# Shaping a nanobody against YhbY

The surface this nanobody covers is built from helices and neighbouring loops, with a cluster of acidic side chains, a hydrophobic patch and a polar edge. It belongs to YhbY, an RNA-binding protein involved in ribosome assembly in Gammaproteobacteria. All structures and binding outcomes here are computed, and none comes from an experiment.

Target sequence: MSKYTNKQIRHLRSLAHERKPVVIIGDKGLTQGVVDEIKNALEIHELIKVKIRTEEREDRNEMINLITQRTGSTQVQLVGHIVTLFKRSKEAKIPLPKS

Starting nanobody: QWQLVESGGGLVQAGGSLRLSCTASGFTLSNFILGWYRQTAGNEREWVAFILRRGITFYADSVKGRFTISRDNAKNTVYLQMNSLKPEDTAVYYCAANKIGTRDESWGQGTPVTVSS

Backbone model:
């Protein structure tokens, strides 16, 4: 269940448009080091892209489910192999539009 | 009633092996991402291993190469084979099931594992 409105999600997608992936998950999968890297990137940037190099979309979606659960983030978008994740940091750096 | 029941824990000497099992009743595990967590007294649960529906596995760095997670959908069971056990592996081990599309996890009651030196 998304905790953000459609307007807020569209705003986040717009901000993410030109960003490049900051984390790549390769064939070795989701390691603790990768989870920690994603957590740190979310705290710094709040809105990040992660490239997931799995072959099957079903596995990619399941991995994203684990990632959001383990990092406390929200999936904003998935385009091909690149998922956009958002988590408000303690500093609340990215303002969200009101609904 | 939905239940997850772990078994296979116990006392073992360092260097030994144990195989943990977790069986579901009241629901089928085939539609779930499955995992094992462990917890020592006074600490938060830490993840150990996960397995996706199609069999892709992930491991904590501390257990990689020593532990193997597997699933048997026909027996409605997830396993954790623990080899080359160390005293720091001492914990209560919990199985967990994550239904696709939710953030909620179902947990078992836990099975204690003690590794003596």
């Amino acid at each position: 269940m998304s905790k953000y409105t459609n307007k807020q999600i569209r705003h986040l997608r717009s901000l993410a448009h030109e960003r490049k992936p900051v984390v790549i998950i390769g064939d070795k999968g989701l390691t603790q080091g990768v989870v920690d890297e994603i957590k740190n990137a979310l705290e710094i940037h709040e809105l990040i892209k992660v490239k997931i190099r799995t072959e099957e979309r079903e596995d990619r979606n399941e991995m994203i489910n684990l990632i959001t659960q383990r990092t406390g983030s929200t999936q904003v978008q998935l385009v091909g192999h690149i998922v956009t994740l958002f988590k408000r940091s303690k500093e609340a750096k990215i303002p969200l539009p009101k609904s | 009633q939905w239940q997850l029941v772990e078994s296979g824990g116990g006392l073992v000497q360092a260097g030994g092996s144990l195989r943990l099992s977790c069986t579901a009743s009241g629901f089928t595990l085939s539609n779930f991402i499955l995992g094992w967590y462990r917890q020592t007294a006074g600490n938060e649960r830490e993840w150990v291993a996960f397995i996706l529906r199609r069999g892709i596995t992930f491991y904590a760095d501390s257990v990689k190469g020593r532990f193997t997670i597997s699933r048997d959908n026909a027996k409605n069971t997830v396993y954790l084979q623990m080899n080359s056990l160390k005293p720091e592996d001492t914990a209560v081990y919990y199985c967990a099931a994550n239904k696709i599309g939710t953030r909620d996890e179902s947990w078992g009651q836990g099975t204690p594992v003690t590794v003596s030196s």

Residues are numbered sequentially along each chain, not by an antibody scheme. Every change is made in the binder, and each variant is built on and compared with the running best, initially the starting nanobody.

## Variant 1

What happens with R54N in CDR2 and I100K in CDR3?

Result: Computed binding goes down sharply. Binder Arg54 originally lies against target Glu56 and Glu58 and forms a salt bridge with Asp59, while binder Ile100 rests on target Glu62. The variant cannot be placed reliably. Losing a positive charge beside those acids is a plausible cause, though either change could be responsible.

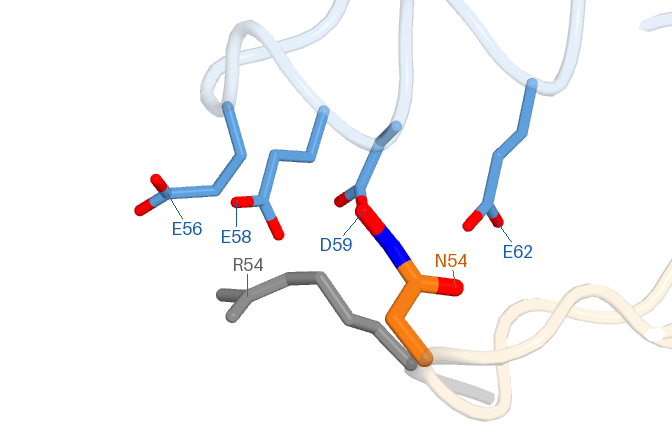
R54N beside target Glu56, Glu58, Asp59 and Glu62, with the old side chain gray, the new one orange and target residues blue. Here and below, any dashes link polar atoms that lie close in one sampled model; some don't hold up in repeat predictions, and the text doesn't count them.

## Variant 2

How does a longer amide, R54Q, fare alongside D104E in CDR3?

Result: The pair is predicted to diminish binding greatly, again leaving no dependable pose. Binder Asp104 only grazes target Gln69, and glutamate preserves its charge, so suspicion falls on the missing arginine, without proof.

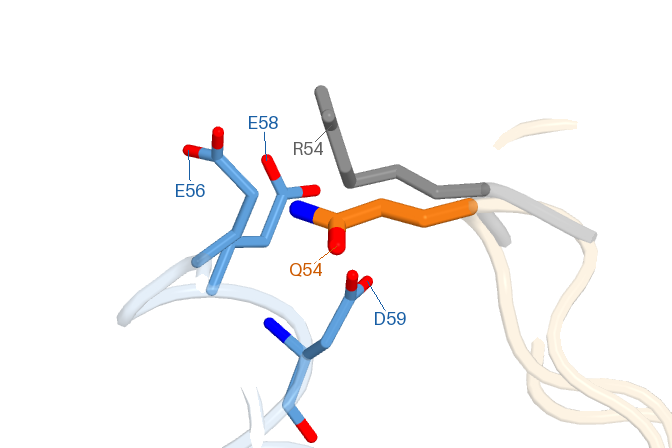
R54Q, with the variant overlaid on the earlier pose, near target Glu56, Glu58 and Asp59.

## Variant 3

What does I56K, a single change in CDR2, do?

Result: It is predicted to boost binding greatly, and this variant becomes the running best. Isoleucine and lysine both lie against target Asp59, and no new salt bridge appears, so the contacts alone do not explain the gain. A positive side chain probably suits these acidic surroundings better than a hydrophobic one.

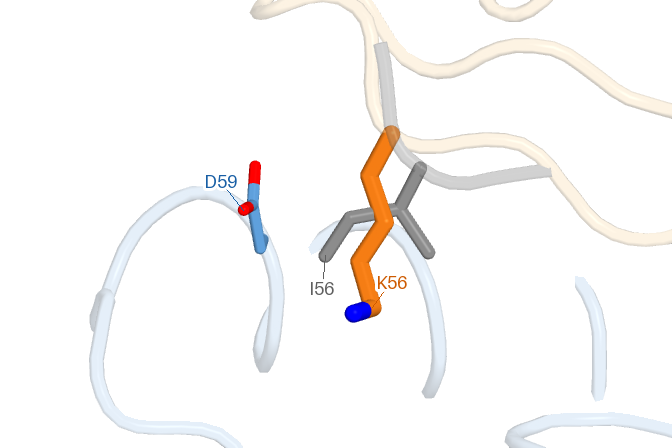
I56K next to target Asp59.

## Variant 4

What follows from I33A in CDR1 together with R103N in CDR3?

Result: Computed binding drops steeply. Binder Ile33 touches target Glu62 and Leu66, whereas alanine reaches only Leu66, and binder Arg54 loses a salt bridge to target Glu56. Position 103 just brushes target Gln69 before and after, which suggests that the thinner packing at 33 matters more.

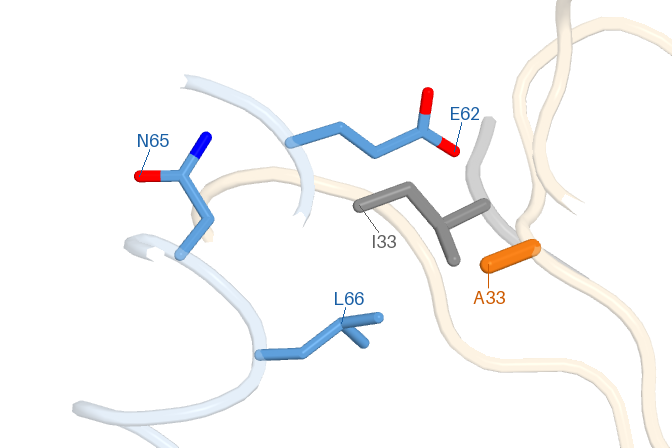
I33A facing target Glu62, Asn65 and Leu66.

## Variant 5

How does CDR2 respond to F50D and R53H?

Result: These changes are predicted to diminish binding substantially. Position 50 trades hydrophobic contact with target Leu66 for a salt bridge to target Arg70. Binder His53 still hydrogen-bonds to target Glu62 but lacks arginine's salt bridge. A new charge pair between binder Asp61 and target Lys28 apparently cannot offset the losses.

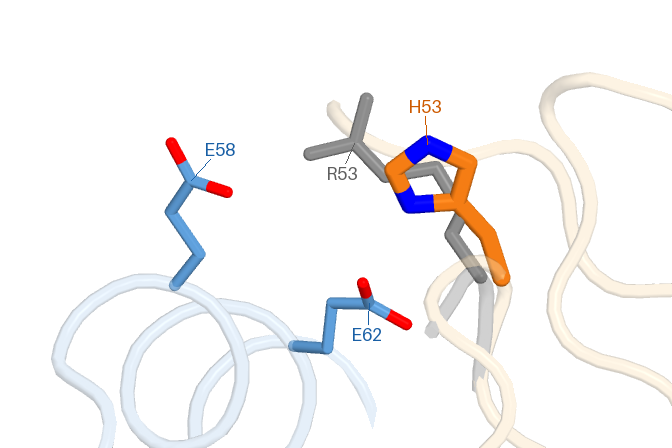
R53H alongside target Glu58 and Glu62.

## Variant 6

What if I33A and R103N are joined by I100V in CDR3?

Result: Computed binding goes far down. Binder Ala33 loses target Leu66 and scarcely reaches Glu62, while binder Lys56 leaves target Asp59. The smaller Val100 preserves isoleucine's contact with target Glu62, and Asn103 only skims target Thr68 and Gln69. Lost packing is again a likely cost.

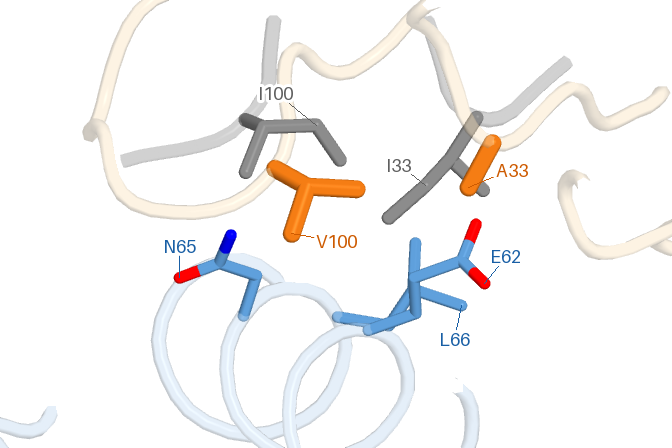
I33A and I100V with target Glu62, Asn65 and Leu66.

## Variant 7

What comes of pairing L52Y in CDR2 with R103N?

Result: The pair is predicted to diminish binding. Binder Leu52 sits against target Asp59 and Glu62; tyrosine keeps Glu62 and hydrogen-bonds to the backbone of target Met63. The pose shifts, bringing binder Asn103 to target Thr74 and Gln75 and taking binder Ile33 off target Leu66. The bulkier ring may be hard to accommodate.

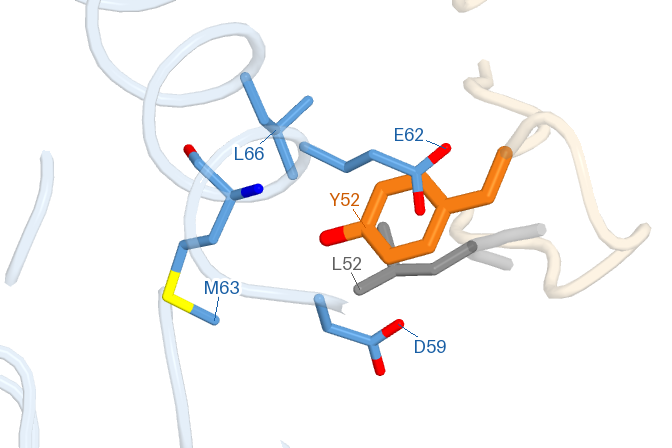
L52Y among target Asp59, Glu62, Met63 and Leu66.

## Variant 8

What does I33A do by itself?

Result: Computed binding falls sharply. Alanine keeps contact with target Leu66 but loses Glu62, and a new salt bridge from binder Arg54 to target Glu58 does not compensate. With its present neighbours, isoleucine seems to supply useful bulk, and its removal could account for variants 4 and 6.

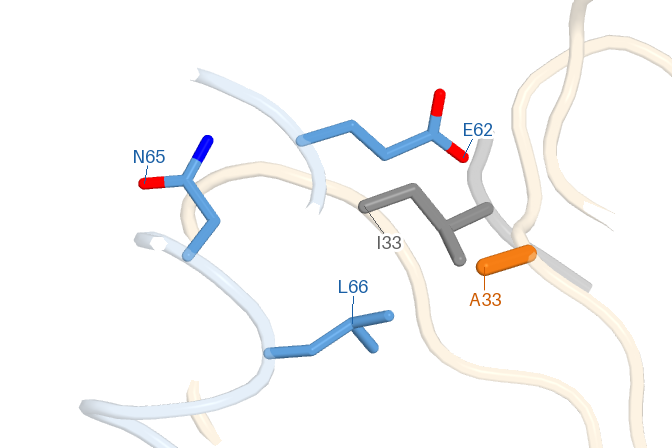
I33A near target Glu62, Asn65 and Leu66.

## Variant 9

How do two conservative changes, K56R and I100V, compare with the running best?

Result: Computed binding is essentially unchanged, and the variant is not kept. Binder Arg56 leaves target Asp59 to hydrogen-bond with target Thr54 and the backbone of Asp27, while binder Val100 still meets target Glu62. Positive charge at 56 may matter more than any particular partner.

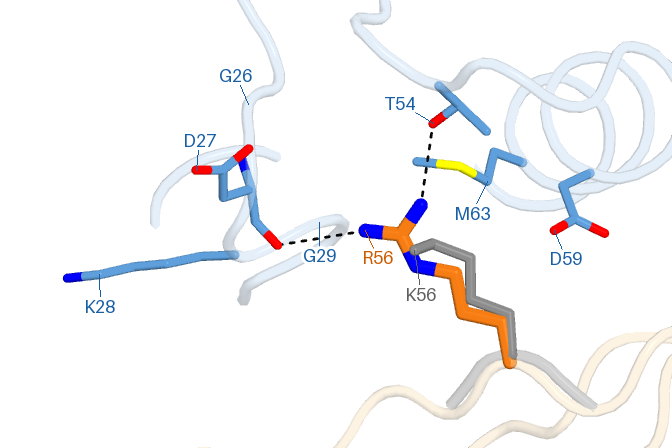
K56R amid target residues including Asp27, Thr54 and Asp59.

## Variant 10

What happens when CDR3 takes K99D, I100V and R103N together?

Result: Computed binding goes up, and all three changes enter the running best. Where binder Arg103 only brushes target Gln69, asparagine nestles against target Asn65 and Gln69 and hydrogen-bonds to Thr68 and Gln69. Binder Asn98 and the backbone of Val100 gain hydrogen bonds to target Asn65, although binder Lys56 loses contact with target Asp59.

Position 99 hardly touches target Asn65 as either residue. The loop seems to fit the helix more closely, but no single change can be credited.

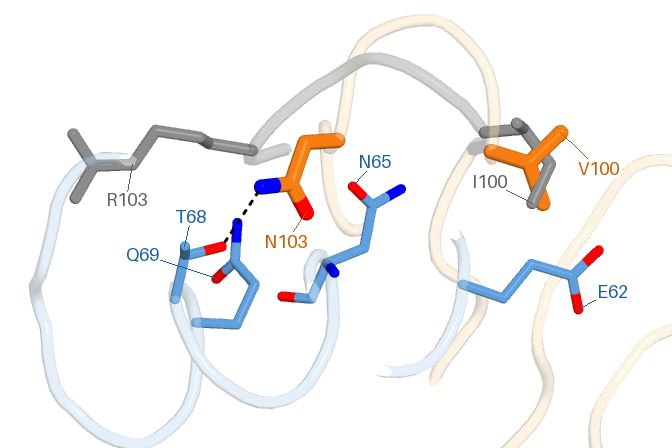
R103N and I100V, with the old binder overlaid on the new pose, beside target Glu62, Asn65, Thr68 and Gln69.

## Variant 11

What is the effect of F58L in CDR2 with D99P and E105M in CDR3?

Result: The trio is predicted to diminish binding greatly. The ring of binder Phe58 covers target Gly29, Leu30 and Met63, a patch that leucine only grazes. Binder Met105 keeps glutamate's contact with target Gln69, and Pro99 stays marginal. Binder Val100 loses its backbone hydrogen bond to target Asn65, perhaps because proline constrains the loop.

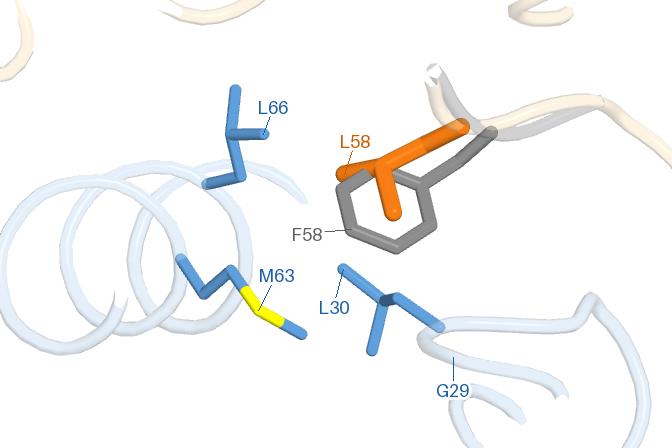
F58L at target Gly29, Leu30, Met63 and Leu66.

## Variant 12

Where do N31R in CDR1 and N98Q and N103L in CDR3 lead?

Result: Computed binding goes down a long way. Position 31 has no lasting target contact either way, and binder Gln98 moves its hydrogen bond from target Asn65 to Gln69. Binder Leu103 keeps the backbone bond to target Gln69 but cannot make asparagine's side-chain bonds to Thr68 and Gln69, a likely part of the cost.

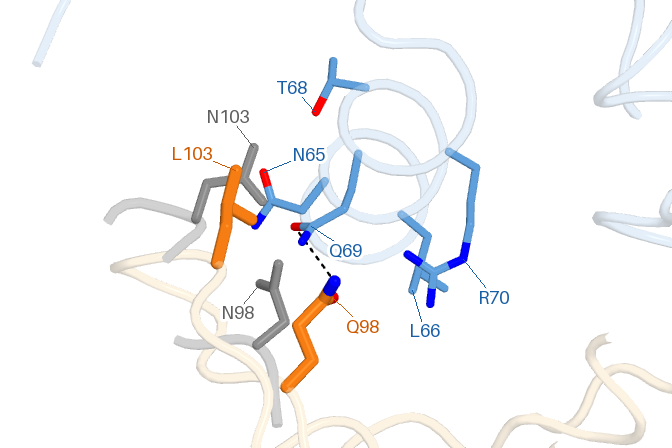
N103L and N98Q along target Asn65, Leu66, Thr68, Gln69 and Arg70.

## Variant 13

What does exchanging one basic residue for another, R54K, do?

Result: Predicted binding holds about level, and Arg54 stays. Arginine forms salt bridges with target Glu56 and Asp59, and lysine with Glu56 and Glu58. Together with the earlier amide variants, this suggests that the acidic cluster favors a positive charge but accepts different pairings.

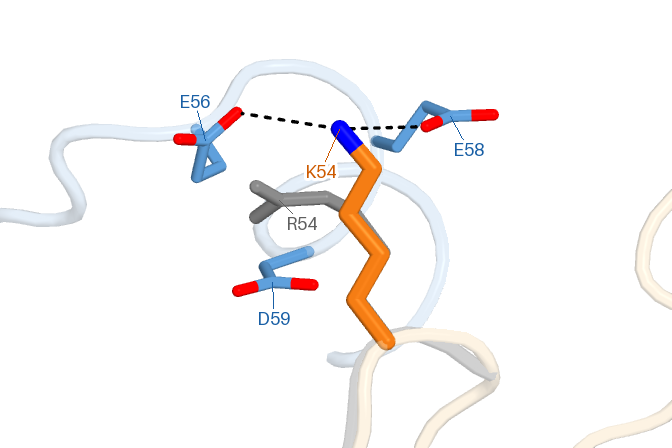
R54K beside target Glu56, Glu58 and Asp59.

## Variant 14

How do R54H and F58S, both in CDR2, fare?

Result: They are predicted to diminish binding severely. Histidine, usually uncharged, hydrogen-bonds to target Glu58 but makes none of arginine's salt bridges. Serine replaces the ring's packing with a hydrogen bond to the backbone of target Leu30. Charge pairing and hydrophobic cover disappear together, so their costs cannot be separated.

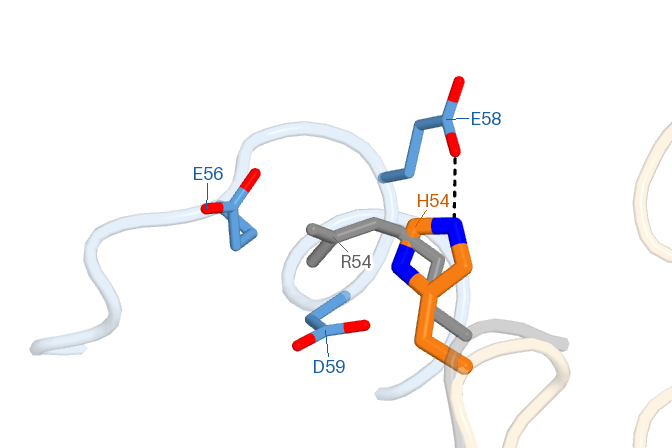
R54H near target Glu56, Glu58 and Asp59.

## Variant 15

What do the aromatic changes F50Y and L52F in CDR2 and N103Y in CDR3 bring?

Result: Computed binding drops heavily. Binder Tyr50 adds contact with target Leu30, and binder Phe52 with target Met63 and Leu66. However, binder Tyr103 gives up the side-chain hydrogen bonds to target Thr68 and Gln69 while reaching the backbone of Ser73, and binder Arg53 loses its salt bridge to target Glu58. Extra packing may be poor compensation for those polar contacts.

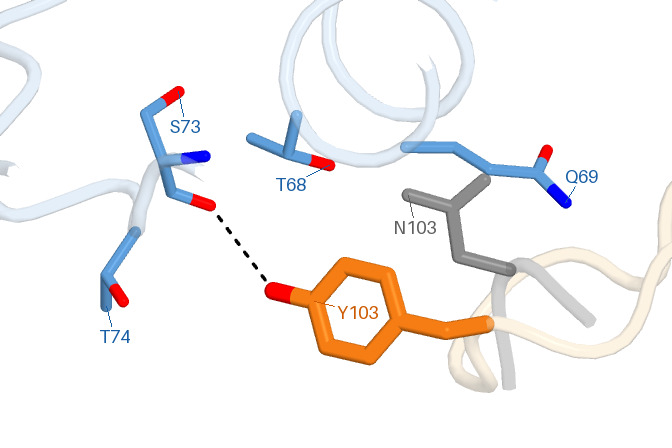
N103Y, with the old binder overlaid on the new pose, by target Thr68, Gln69, Ser73 and Thr74.

## Variant 16

What happens with one change in each CDR: I33L, F58Y and N103D?

Result: The combination is predicted to diminish binding greatly, and no trustworthy pose is available to explain why. Leucine alters the branching beside target Glu62 and Leu66, tyrosine adds a hydroxyl near target Leu30 and Met63, and aspartate removes a hydrogen-bond donor near target Thr68 and Gln69. Any of these could contribute.

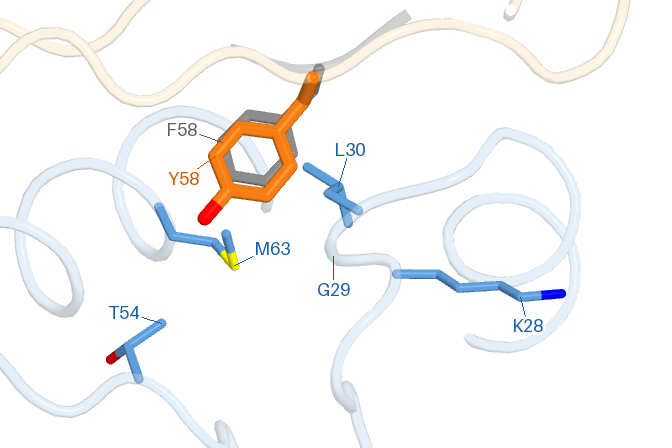
F58Y with target Lys28, Gly29, Leu30, Thr54 and Met63.

## Variant 17

What if F58N makes one site polar while N103L makes another hydrophobic?

Result: Computed binding goes down. Binder Asn58 still touches target Gly29 and Leu30 and hydrogen-bonds to the latter's backbone, but no longer reaches Met63. Binder Leu103 again lacks the side-chain bonds to target Thr68 and Gln69. Each site appears to lose chemistry that suits its part of the target.

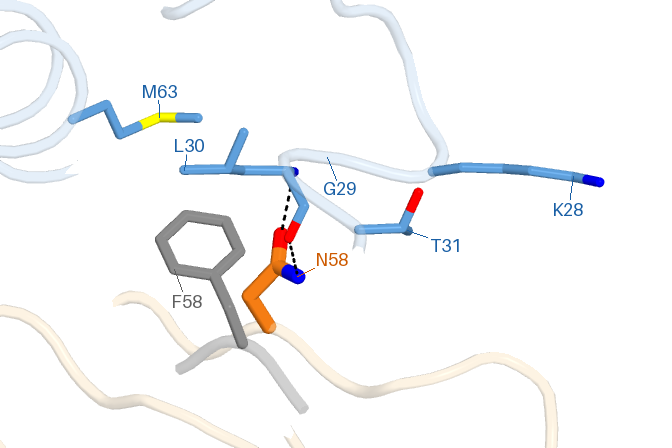
F58N beside target Lys28, Gly29, Leu30, Thr31 and Met63.

## Variant 18

What does I33A in CDR1 do when paired with F50V in CDR2?

Result: The pair is predicted to boost binding, and both changes join the running best. Binder Ala33 only grazes target Glu62 and Leu66, while Val50 retains phenylalanine's contact with Leu66. Elsewhere, binder Tyr37 gains a hydrogen bond to target Arg70, binder Trp47 moves from target Thr31 and Gln32 to Val35, and binder Asn98 meets target Leu66. Binder Arg54 loses its salt bridge to target Asp59.

Since I33A alone sharply lowers computed binding in an earlier design, context evidently matters. Shrinking both side chains may let the framework settle closer, but F50V is never tried alone, and CDR3 has also changed since then.

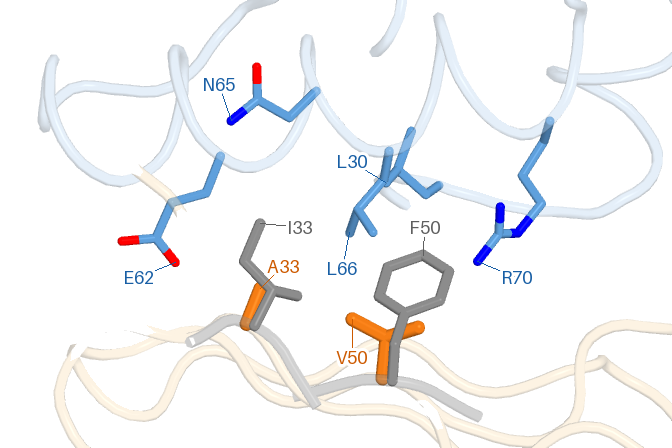
I33A and F50V facing target Leu30, Glu62, Asn65, Leu66 and Arg70.

## The final design

Variant 18 is the overall best, carrying I33A, F50V, I56K, K99D, I100V and R103N. Its computed binding is far above that of the starting nanobody, and its interface is predicted with confidence.

Final sequence: QWQLVESGGGLVQAGGSLRLSCTASGFTLSNFALGWYRQTAGNEREWVAVILRRGKTFYADSVKGRFTISRDNAKNTVYLQMNSLKPEDTAVYYCAANDVGTNDESWGQGTPVTVSS

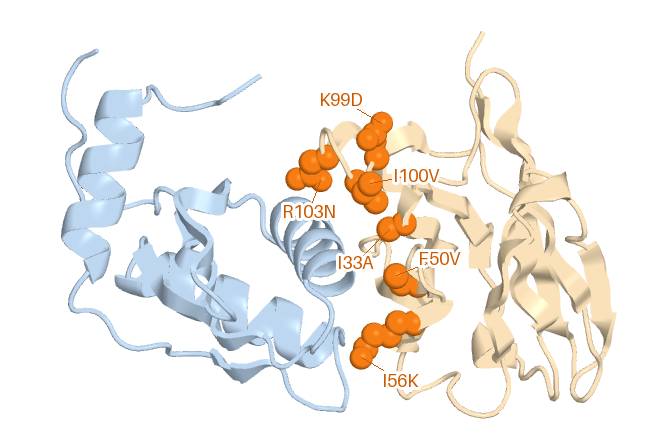
The whole final complex, with the target pale blue, the binder pale orange and side chains that differ from the start as orange spheres.

## What this target wants from a binder

The predictions favor a positively charged CDR2 opposite target Glu56, Glu58, Asp59 and Glu62. Binder Arg53 and Arg54 supply the salt bridges, and lysine serves about equally at 54. A basic residue is also favored at 56, even without a steady partner.

Around target Leu30, Met63 and Leu66, they favor hydrophobic side chains of fitting size: binder Phe58 and Val50, flanked by Trp47 and Leu52. Binder positions 33 and 50 are best considered together, since alanine at 33 is favored only in the design with valine at 50.

Along target Asn65, Thr68 and Gln69, they favor a hydrogen-bonding CDR3, with binder Asn103 accompanied by Asp99 and Val100. Nearby, binder Tyr37, Glu105 and Trp107 offer target Arg70 a hydrogen bond, an opposite charge and aromatic packing.

The patterns to avoid are removing the positive charge at binder 53 or 54, replacing Phe58, placing an aromatic ring at 52, and giving up the hydrogen bonds of Asn103 once they form. All accompany lower computed binding, though always alongside other changes, so each warning remains an inference.